# Mutations in a nanobody directed at a Giardia ubiquitin-conjugating enzyme

The target was the ubiquitin-conjugating enzyme E2-28.4 kDa of Giardia intestinalis. Its site comprised a helical surface, part of a strand and the surrounding loops.

Target sequence: MSVRPQHPQIIQRHILKELRKTTPGVRLFMLKNNDLLELHFSVAGPKDTIYDNGIYHGRILLDMAHPTKPPNIQMITPSGRFETNRNICFSYTSFHPESWSPIITFTDIIVGFTSLFSDEAEGGIGLIKNVDKIAAKQYASDSRTFTCSACGADHTTLQLE

Starting nanobody (VHH) sequence: QVQLVETGGGLVQPGGSLRLSCTASGFTFSGYNMNWVRQAPGKGLEWLSLIFAYFGRTSYADSVKGRFTISRDNAKNTLYLQMNSLQPDDTAVYFCARTKFLSMLFLVSDHDHWGQGTQVTVSS

Predicted structure:
């Protein structure tokens, strides 16, 4: 079933604000079909890991009630660490607007999510246990030529400063 | 056994500067998002700053933005907070804290391990 955002102007404003900013290691993309509930991203593999030199493509899936509900994250490119096209377990337990509430951006979500590359992040939906290091290195190499027709990402020319 | 130890607190005059350190052990420091949190006398915990594990990204509470700088040295397993332009209302116990995996929130409840804290007193 196709769903529509309940707060389309808020979502669009947040997306456009983040698209104007340069973030090291991360690039956000809007879909060409203007679906505001699906955002794509490319993220550099963390330095000093077997994922270094990889450029991984994923997506953030927004509930129609966003920003009142948290997003889901999926990886599109294989990495050996995350299952593809499956929601990764993402505990987004609460907002406490009265006492502490920096506005969480999509870029914050993506960058924070990269801590899950760590070997210490065990268990959870969408994480691959017992990472095959040889396969992971091959996926990192393969990811550098990935292209996405839905959002226009092209890792052969992408600069992740 | 996860351990976080804060140092560098002390007495400083208004307008002064301090640099806090937090030495980590018992876990892979470089893979965690790390925070500074403070508790002023008679008040609750106030989140101050976050440094993400990767890409050099940081975030700050509005109350300290522009005055405080969070940084990390993964080779030394150490988190830092450079505090400039200190004022009396910055007087507090300062804690470093580790973010739980699978949590992206800047809330105190999203931290699973804390240091014992270091006292910072700003007084003339």
């Amino acid at each position: 079933m196709s769903v529509r955002p309940q707060h389309p102007q808020i979502i669009q404003r947040h997306i456009l604000k983040e698209l104007r900013k340069t973030t090291p290691g991360v690039r956000l993309f809007m879909l060409k079909n203007n679906d505001l509930l699906e955002l794509h991203f490319s993220v550099a593999g963390p330095k000093d890991t077997i994922y270094d030199n990889g450029i991984y493509h994923g997506r953030i899936l927004l509930d129609m009630a966003h920003p009142t509900k948290p997003p889901n994250i999926q990886m599109i490119t294989p990495s050996g660490r995350f299952e593809t096209n499956r929601n990764i377990c993402f505990s987004y337990t609460s907002f406490h607007p009265e006492s502490w509430s920096p506005i969480i951006t999509f870029t914050d979500i993506i960058v924070g999510f990269t801590s899950l590359f760590s070997d210490e992040a065990e268990g959870g939906i969408g994480l691959i246990k017992n990472v095959d290091k040889i396969a992971a290195k091959q996926y990192a190499s393969d990811s550098r030529t990935f292209t996405c027709s839905a959002c226009g990402a092209d890792h052969t020319t992408l600069q992740l400063e | 056994q996860v351990q976080l130890v804060e140092t560098g607190g002390g007495l400083v005059q208004p307008g002064g500067s301090l640099r806090l350190s937090c030495t980590a052990s018992g876990f892979t420091f470089s893979g965690y998002n790390m925070n500074w949190v403070r508790q002023a006398p008679g008040k609750g915990l106030e989140w101050l700053s976050l440094i993400f594990a990767y890409f050099g990204r940081t975030s700050y509470a509005d109350s300290v933005k522009g005055r405080f700088t969070i940084s990390r040295d993964n080779a030394k397993n150490t988190l830092y907070l450079q505090m400039n332009s200190l004022q009396p209302d910055d007087t507090a116990v300062y804690f470093c804290a580790r973010t739980k995996f699978l949590s992206m929130l800047f809330l105190v409840s999203d931290h699973d391990h804390w240091g014992q804290g270091t006292q910072v007193t700003v007084s003339s």

Residues were numbered sequentially along each chain, without an antibody scheme. In the starting model, the binder's CDR2 lay along the target helix around Val111, CDR3 extended towards target Phe90, and CDR1 met target Glu120. All structures and binding outcomes were computed, and none was measured.

## Met104 to Leu

In the computational screen, mutating Met104 to Leu in CDR3 was predicted to strengthen binding. Methionine had rested against target Phe90, Ile109 and Gly112, whereas leucine retained only Phe90, so the contacts did not explain the gain. The less flexible leucine may have suited this hydrophobic patch better. This variant became the running best.

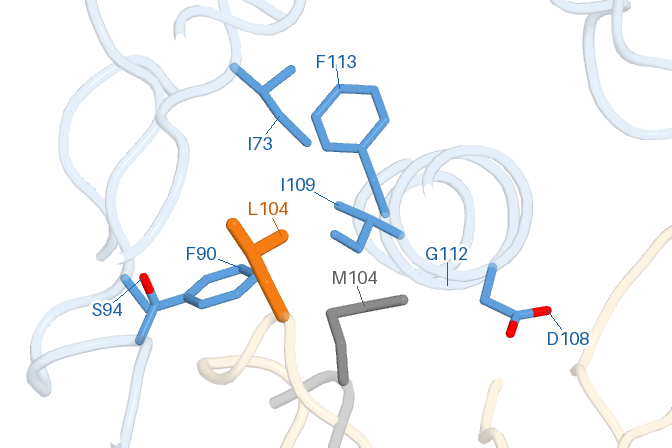
Met104 to Leu, with the old side chain in gray, the new one in orange, and target residues including Phe90, Ile109 and Gly112 in blue. Each close-up shows one of several predicted models, with close polar atoms joined by dashes; the text counts only contacts that most of the models share.

## Phe52 to Asn

Given Phe52 to Asn in CDR2, the binder was expected to bind far worse. The ring had covered target Asp108, Val111 and Gly112, and with asparagine the binder could not be placed reliably. A small polar amide was probably a poor substitute for a broad nonpolar face against the helix. Phe52 was retained.

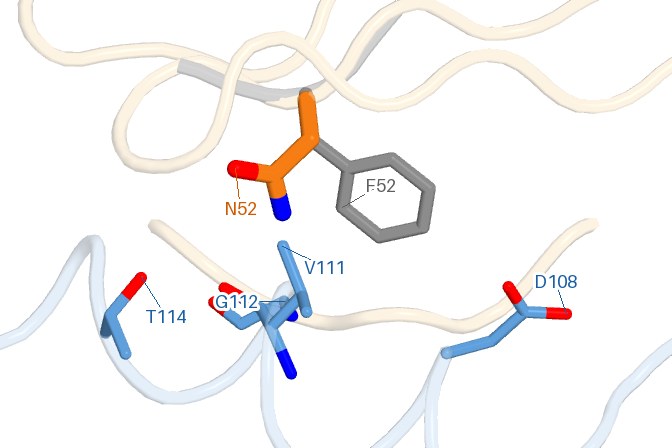
Phe52 to Asn, superimposed on the earlier pose beside target Asp108, Val111 and Gly112.

## Ser103 to Gly and Phe106 to Pro

Together, Ser103 to Gly and Phe106 to Pro lowered the binder's predicted affinity. In CDR3, Ser103 had grazed target Ser94, and Phe106 target Asp108. Glycine made no persistent contact, while proline lay against target Ile104. Both substitutions alter backbone flexibility, so a change in loop shape was a plausible cause. Neither was carried forward.

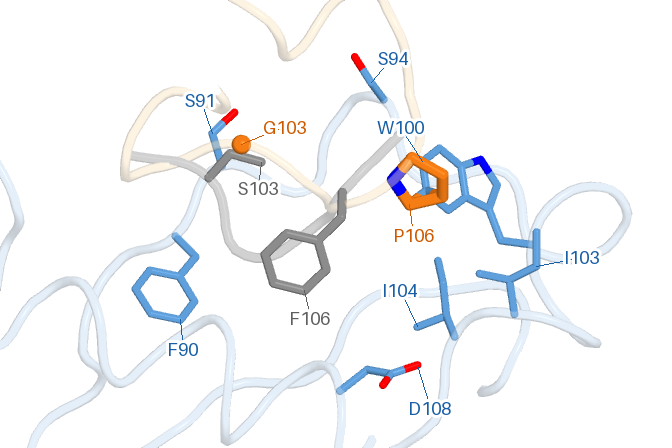
Ser103 to Gly and Phe106 to Pro, near target Ser91, Ser94, Ile104 and Asp108.

## Leu102 to Gly

The calculations suggested that Leu102 to Gly in CDR3 weakened binding. Leucine's packing against target Phe90 gave way to backbone hydrogen bonds with target Ser91, and binder Phe55 gained contact with target Pro24. With the rest of this loop unchanged, those gains apparently did not repay the loss of the side chain. The variant was set aside.

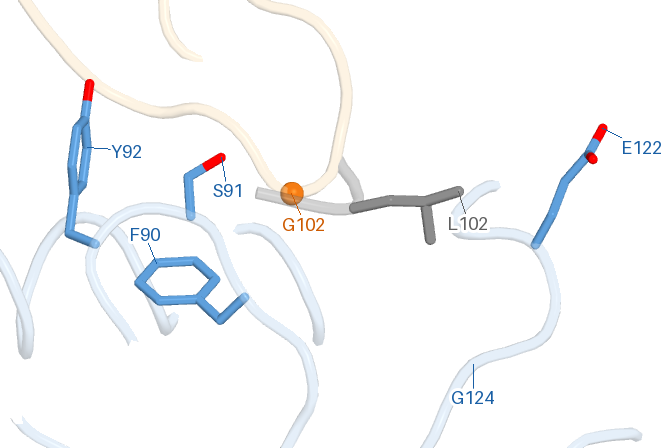
Leu102 to Gly, beside target Phe90, Ser91 and Tyr92.

## Phe106 to Pro

Screened alone, Phe106 to Pro was predicted to weaken binding greatly. The light contact with target Asp108 disappeared and the binder shifted, although its Phe55 and Arg57 gained packing against target Pro24 and Asp108, respectively. Proline may have distorted CDR3, a strain that glycine at binder position 103 perhaps eased in the earlier pair. Phe106 was kept.

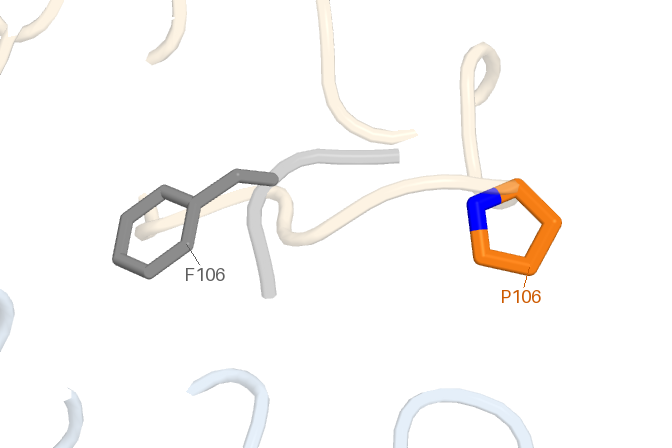
Phe106 to Pro, with the old binder superimposed on the new pose and no target residue near enough to be drawn.

## Leu104 to Val

With Leu104 to Val, the binder was expected to bind worse. Valine kept leucine's contact with target Phe90 and added Ile109 and Gly112, the same partners methionine had. Wider contact again failed to track the outcome, suggesting that leucine's particular length and branching mattered. Leucine remained in the running best.

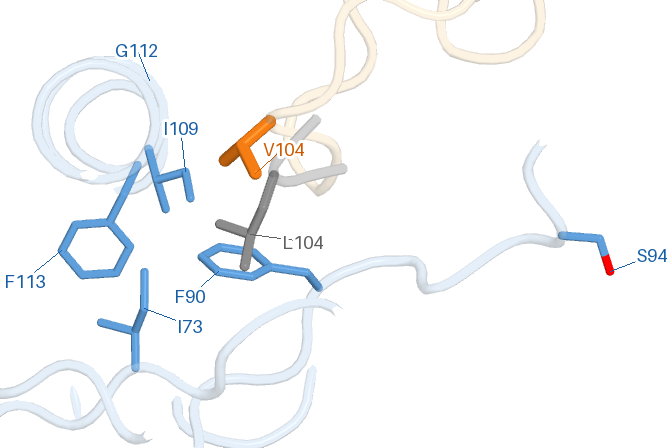
Leu104 to Val, among target Phe90, Ile109 and Gly112.

## Thr28 to Tyr and Phe101 to Asn

Combining Thr28 to Tyr in CDR1 with Phe101 to Asn in CDR3 rendered the binder less potent in the predictions. Tyrosine kept the backbone hydrogen bond to target Glu120 but replaced threonine's side-chain bond with packing. Phe101 had spanned target Ser115, Leu116, Ser118, Glu120 and Ala121, of which asparagine reached only Ala121. Binder Tyr32 also lost its hydrogen bond to Glu120, while binder Phe55 gained target Pro24. Either mutation could have been responsible, and both were dropped.

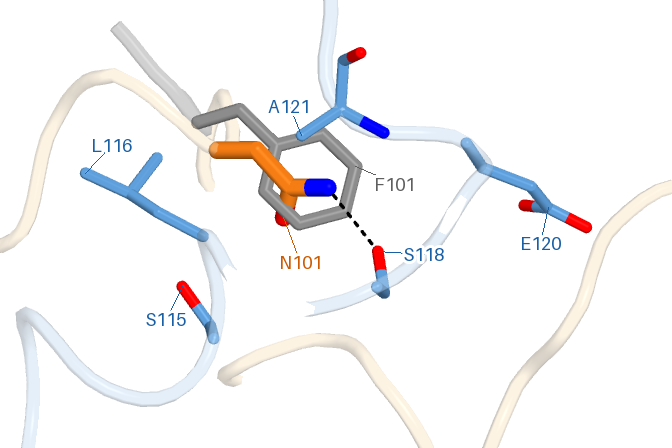
Phe101 to Asn, with target Ser115, Leu116, Ser118, Glu120 and Ala121.

## Thr28 to Tyr and Phe101 to Glu

The modelling suggested that Thr28 to Tyr with Phe101 to Glu weakened binding severely. Tyr28 merely brushed target Ser118, and the CDR1 hydrogen bonds to target Glu120, including that of Tyr32, were lost. Glu101 gave up the ring's packing and sat near target Glu122. Repulsion between these carboxylates may explain why this pair fared worse than the preceding one. Neither mutation was kept.

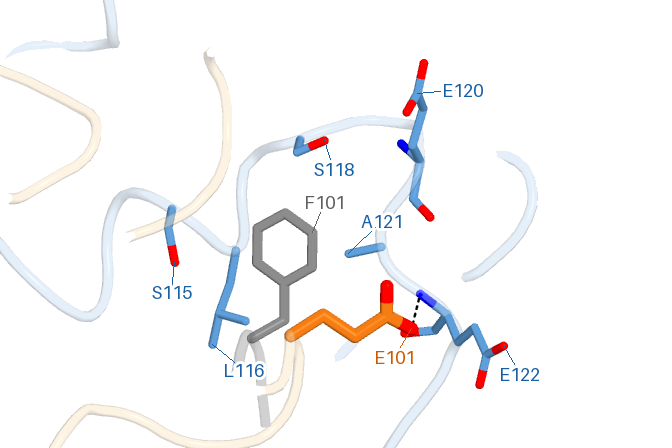
Phe101 to Glu, near target Ser115, Glu120 and Glu122.

## Phe55 to Glu

In the screen, Phe55 to Glu in CDR2 was predicted to weaken binding sharply. Phenylalanine had nestled among target Gly25, Val43, Ala44, Val111 and Thr114, where loop, strand and helix met. The variant had no dependable binding geometry, probably because burying a charge in this largely nonpolar recess was costly. It was discarded.

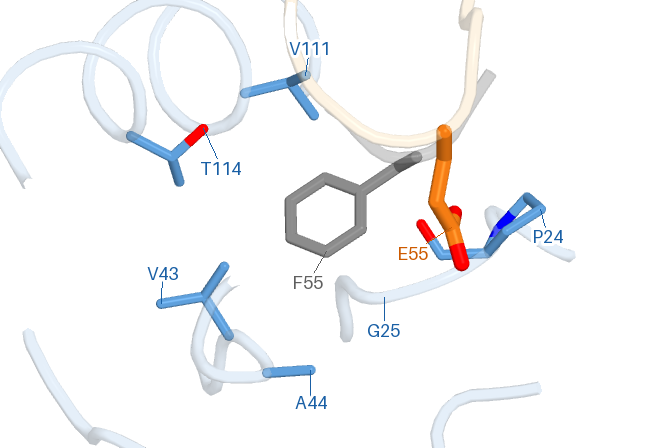
Phe55 to Glu, superimposed on the earlier pose among target Gly25, Val43, Ala44 and Val111.

## Phe52 to Ile

Given Phe52 to Ile, the binder was expected to bind much worse. The ring's contacts with target Asp108, Val111 and Gly112 gave way to an uncertain placement. Since isoleucine, like asparagine, failed to replace it, hydrophobicity alone seemed insufficient, and the flat ring probably fitted the surface left open by Gly112. The running best was unchanged.

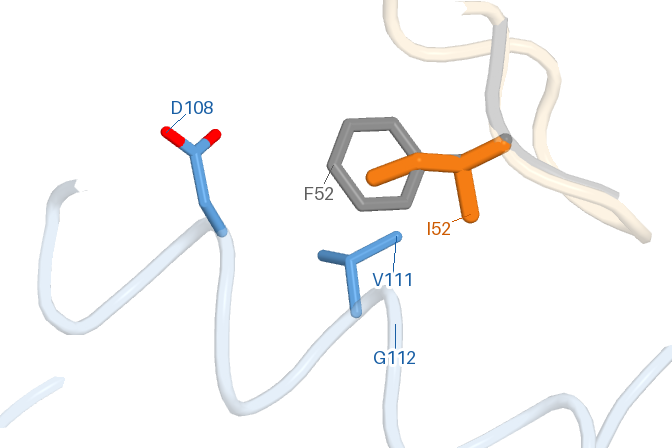
Phe52 to Ile, superimposed on the earlier pose beside target Asp108, Val111 and Gly112.

## Arg57 to Asn

Arg57 to Asn in CDR2 greatly reduced the binder's computed affinity. Arginine had formed a salt bridge with target Asp108, hydrogen-bonded to target Thr105 and lain along target Thr107 and Val111. The variant yielded no reliable complex, presumably because asparagine lacked both the charge and the reach. Arg57 was retained.

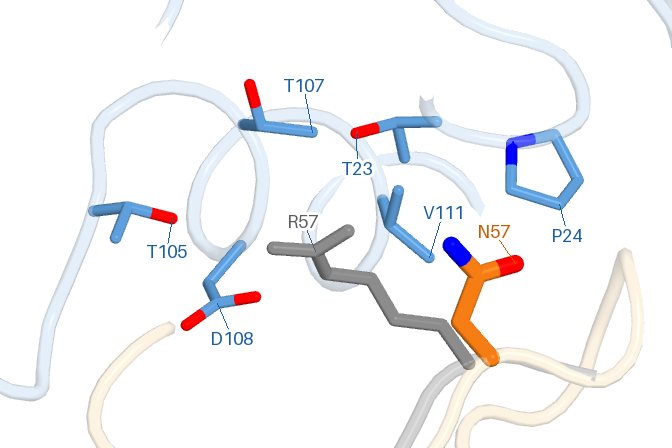
Arg57 to Asn, with target Thr105, Thr107, Asp108 and Val111.

## Tyr54 to Asn

The calculations indicated that Tyr54 to Asn in CDR2 strengthened binding. Tyrosine had leaned on target Pro46, Thr114 and Ser115. Asparagine kept the Pro46 contact and hydrogen-bonded to Thr114, while the binder's neighbouring Phe55 gained target Pro24. The compact amide may have matched the threonine hydroxyl while letting the loop settle. This variant, which also carried Leu104, became the running best.

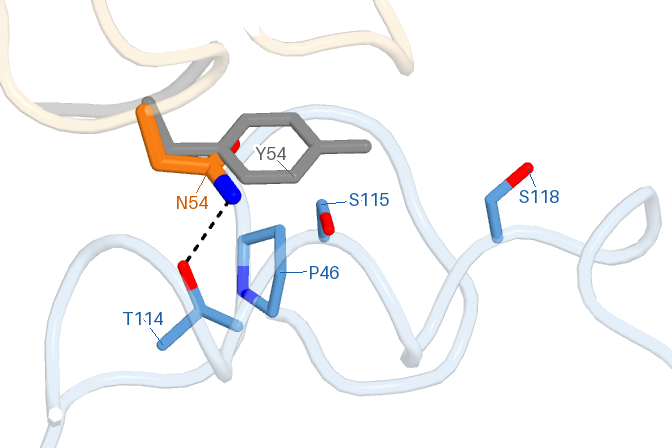
Tyr54 to Asn, beside target Pro46, Thr114 and Ser115.

## Phe55 to Ile

Phe55 to Ile was predicted in the screen to weaken binding greatly. The ring had contacted target Pro24, Gly25, Val43, Ala44 and Val111, and without it the binder could not be positioned with confidence. That both isoleucine and glutamate fared poorly suggested a need for aromatic size and shape as well as nonpolar character. Phe55 stayed.

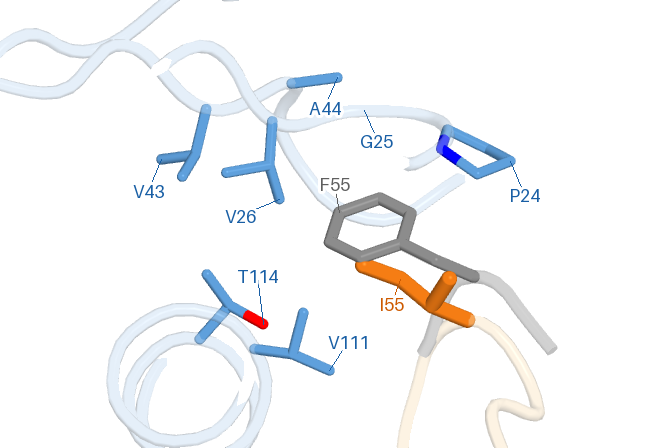
Phe55 to Ile, among target Pro24, Gly25, Val43, Ala44 and Val111.

## Gly31 to Ser

With Gly31 to Ser in CDR1, the binder was expected to bind about as well as before. Glycine had skimmed target Ser115 and Ser118. Serine hydrogen-bonded to Ser118, and binder Leu104 gained contact with target Ile109. The new bond may only have replaced bonds to water, and the mutation was not carried forward.

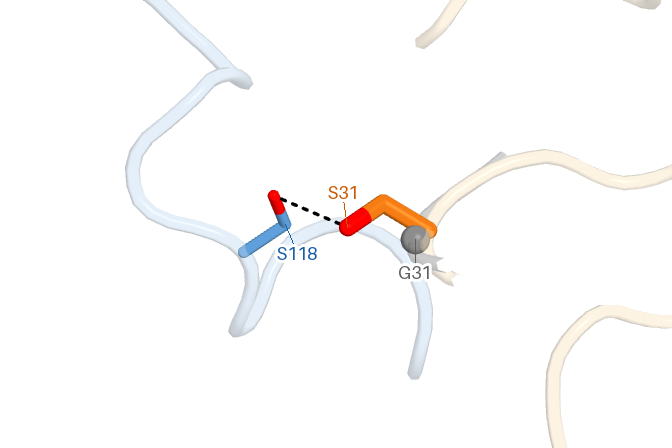
Gly31 to Ser, beside target Ser118.

## Leu102 to Gly and Leu105 to Gly

Together, Leu102 to Gly and Leu105 to Gly in CDR3 raised the binder's predicted affinity. Position 102 lost its packing against target Leu116 but kept its backbone pairing with target Ser91 and bonded further to that residue. Leu105 had lain against target Ser94, Phe95 and Ile104, whereas glycine only grazed target Tyr92. Binder Phe101 also lost contact with Leu116.

A more pliable loop may have seated well enough to outweigh the lost packing. Leu102 to Gly alone had been unfavourable, but that was before Asn54 was introduced, and Leu105 to Gly was never tested alone, so neither could be credited separately. Both were kept.

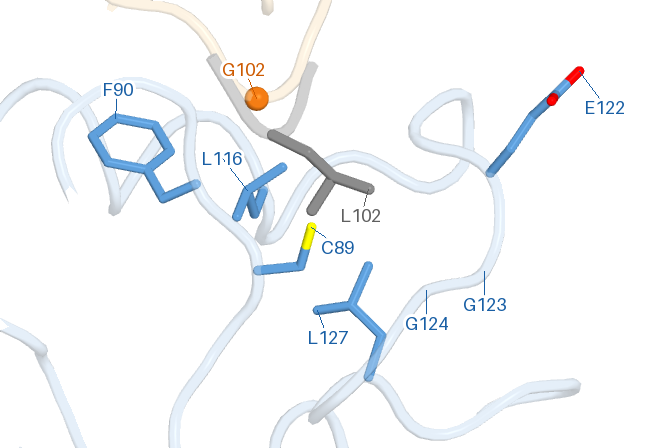
Leu102 to Gly, near target Cys89, Phe90 and Leu116.

## The resulting design

The best design overall combined Tyr54 to Asn, Leu102 to Gly, Met104 to Leu and Leu105 to Gly. It was predicted to bind far better than the starting nanobody, with a confidently modelled interface.

Final sequence: QVQLVETGGGLVQPGGSLRLSCTASGFTFSGYNMNWVRQAPGKGLEWLSLIFANFGRTSYADSVKGRFTISRDNAKNTLYLQMNSLQPDDTAVYFCARTKFGSLGFLVSDHDHWGQGTQVTVSS

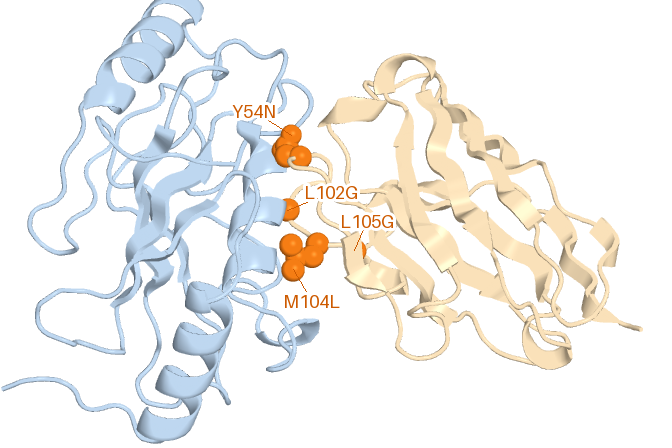
The whole final complex, with the target in pale blue, the binder in pale orange and side chains that differ from the start as orange spheres.

## What the predictions favoured

The predictions favoured a CDR2 anchored by aromatic rings at positions 52 and 55, on the target helix and in the adjoining recess, and by a long, positive Arg57 facing target Asp108. Every replacement tried at these positions carried a large penalty, including hydrophobic isoleucine for either ring. Binder position 54 did better with a small amide able to bond to target Thr114.

In CDR3, the preferred arrangement placed leucine, rather than methionine or valine, at position 104, where it finally contacted target Phe90, Tyr92, Asp108 and Gly112. Glycines at binder positions 102 and 105 were favoured as a pair, in a loop whose Gly102 and Ser103 hydrogen-bonded to target Ser91. The best design also preserved an aromatic Phe101 and the hydrogen bonds from Thr28 and Tyr32 to target Glu120. The predictions argued against proline at binder position 106, and against pairing a bulky Tyr28 with a polar residue at 101, especially an acidic one near target Glu122.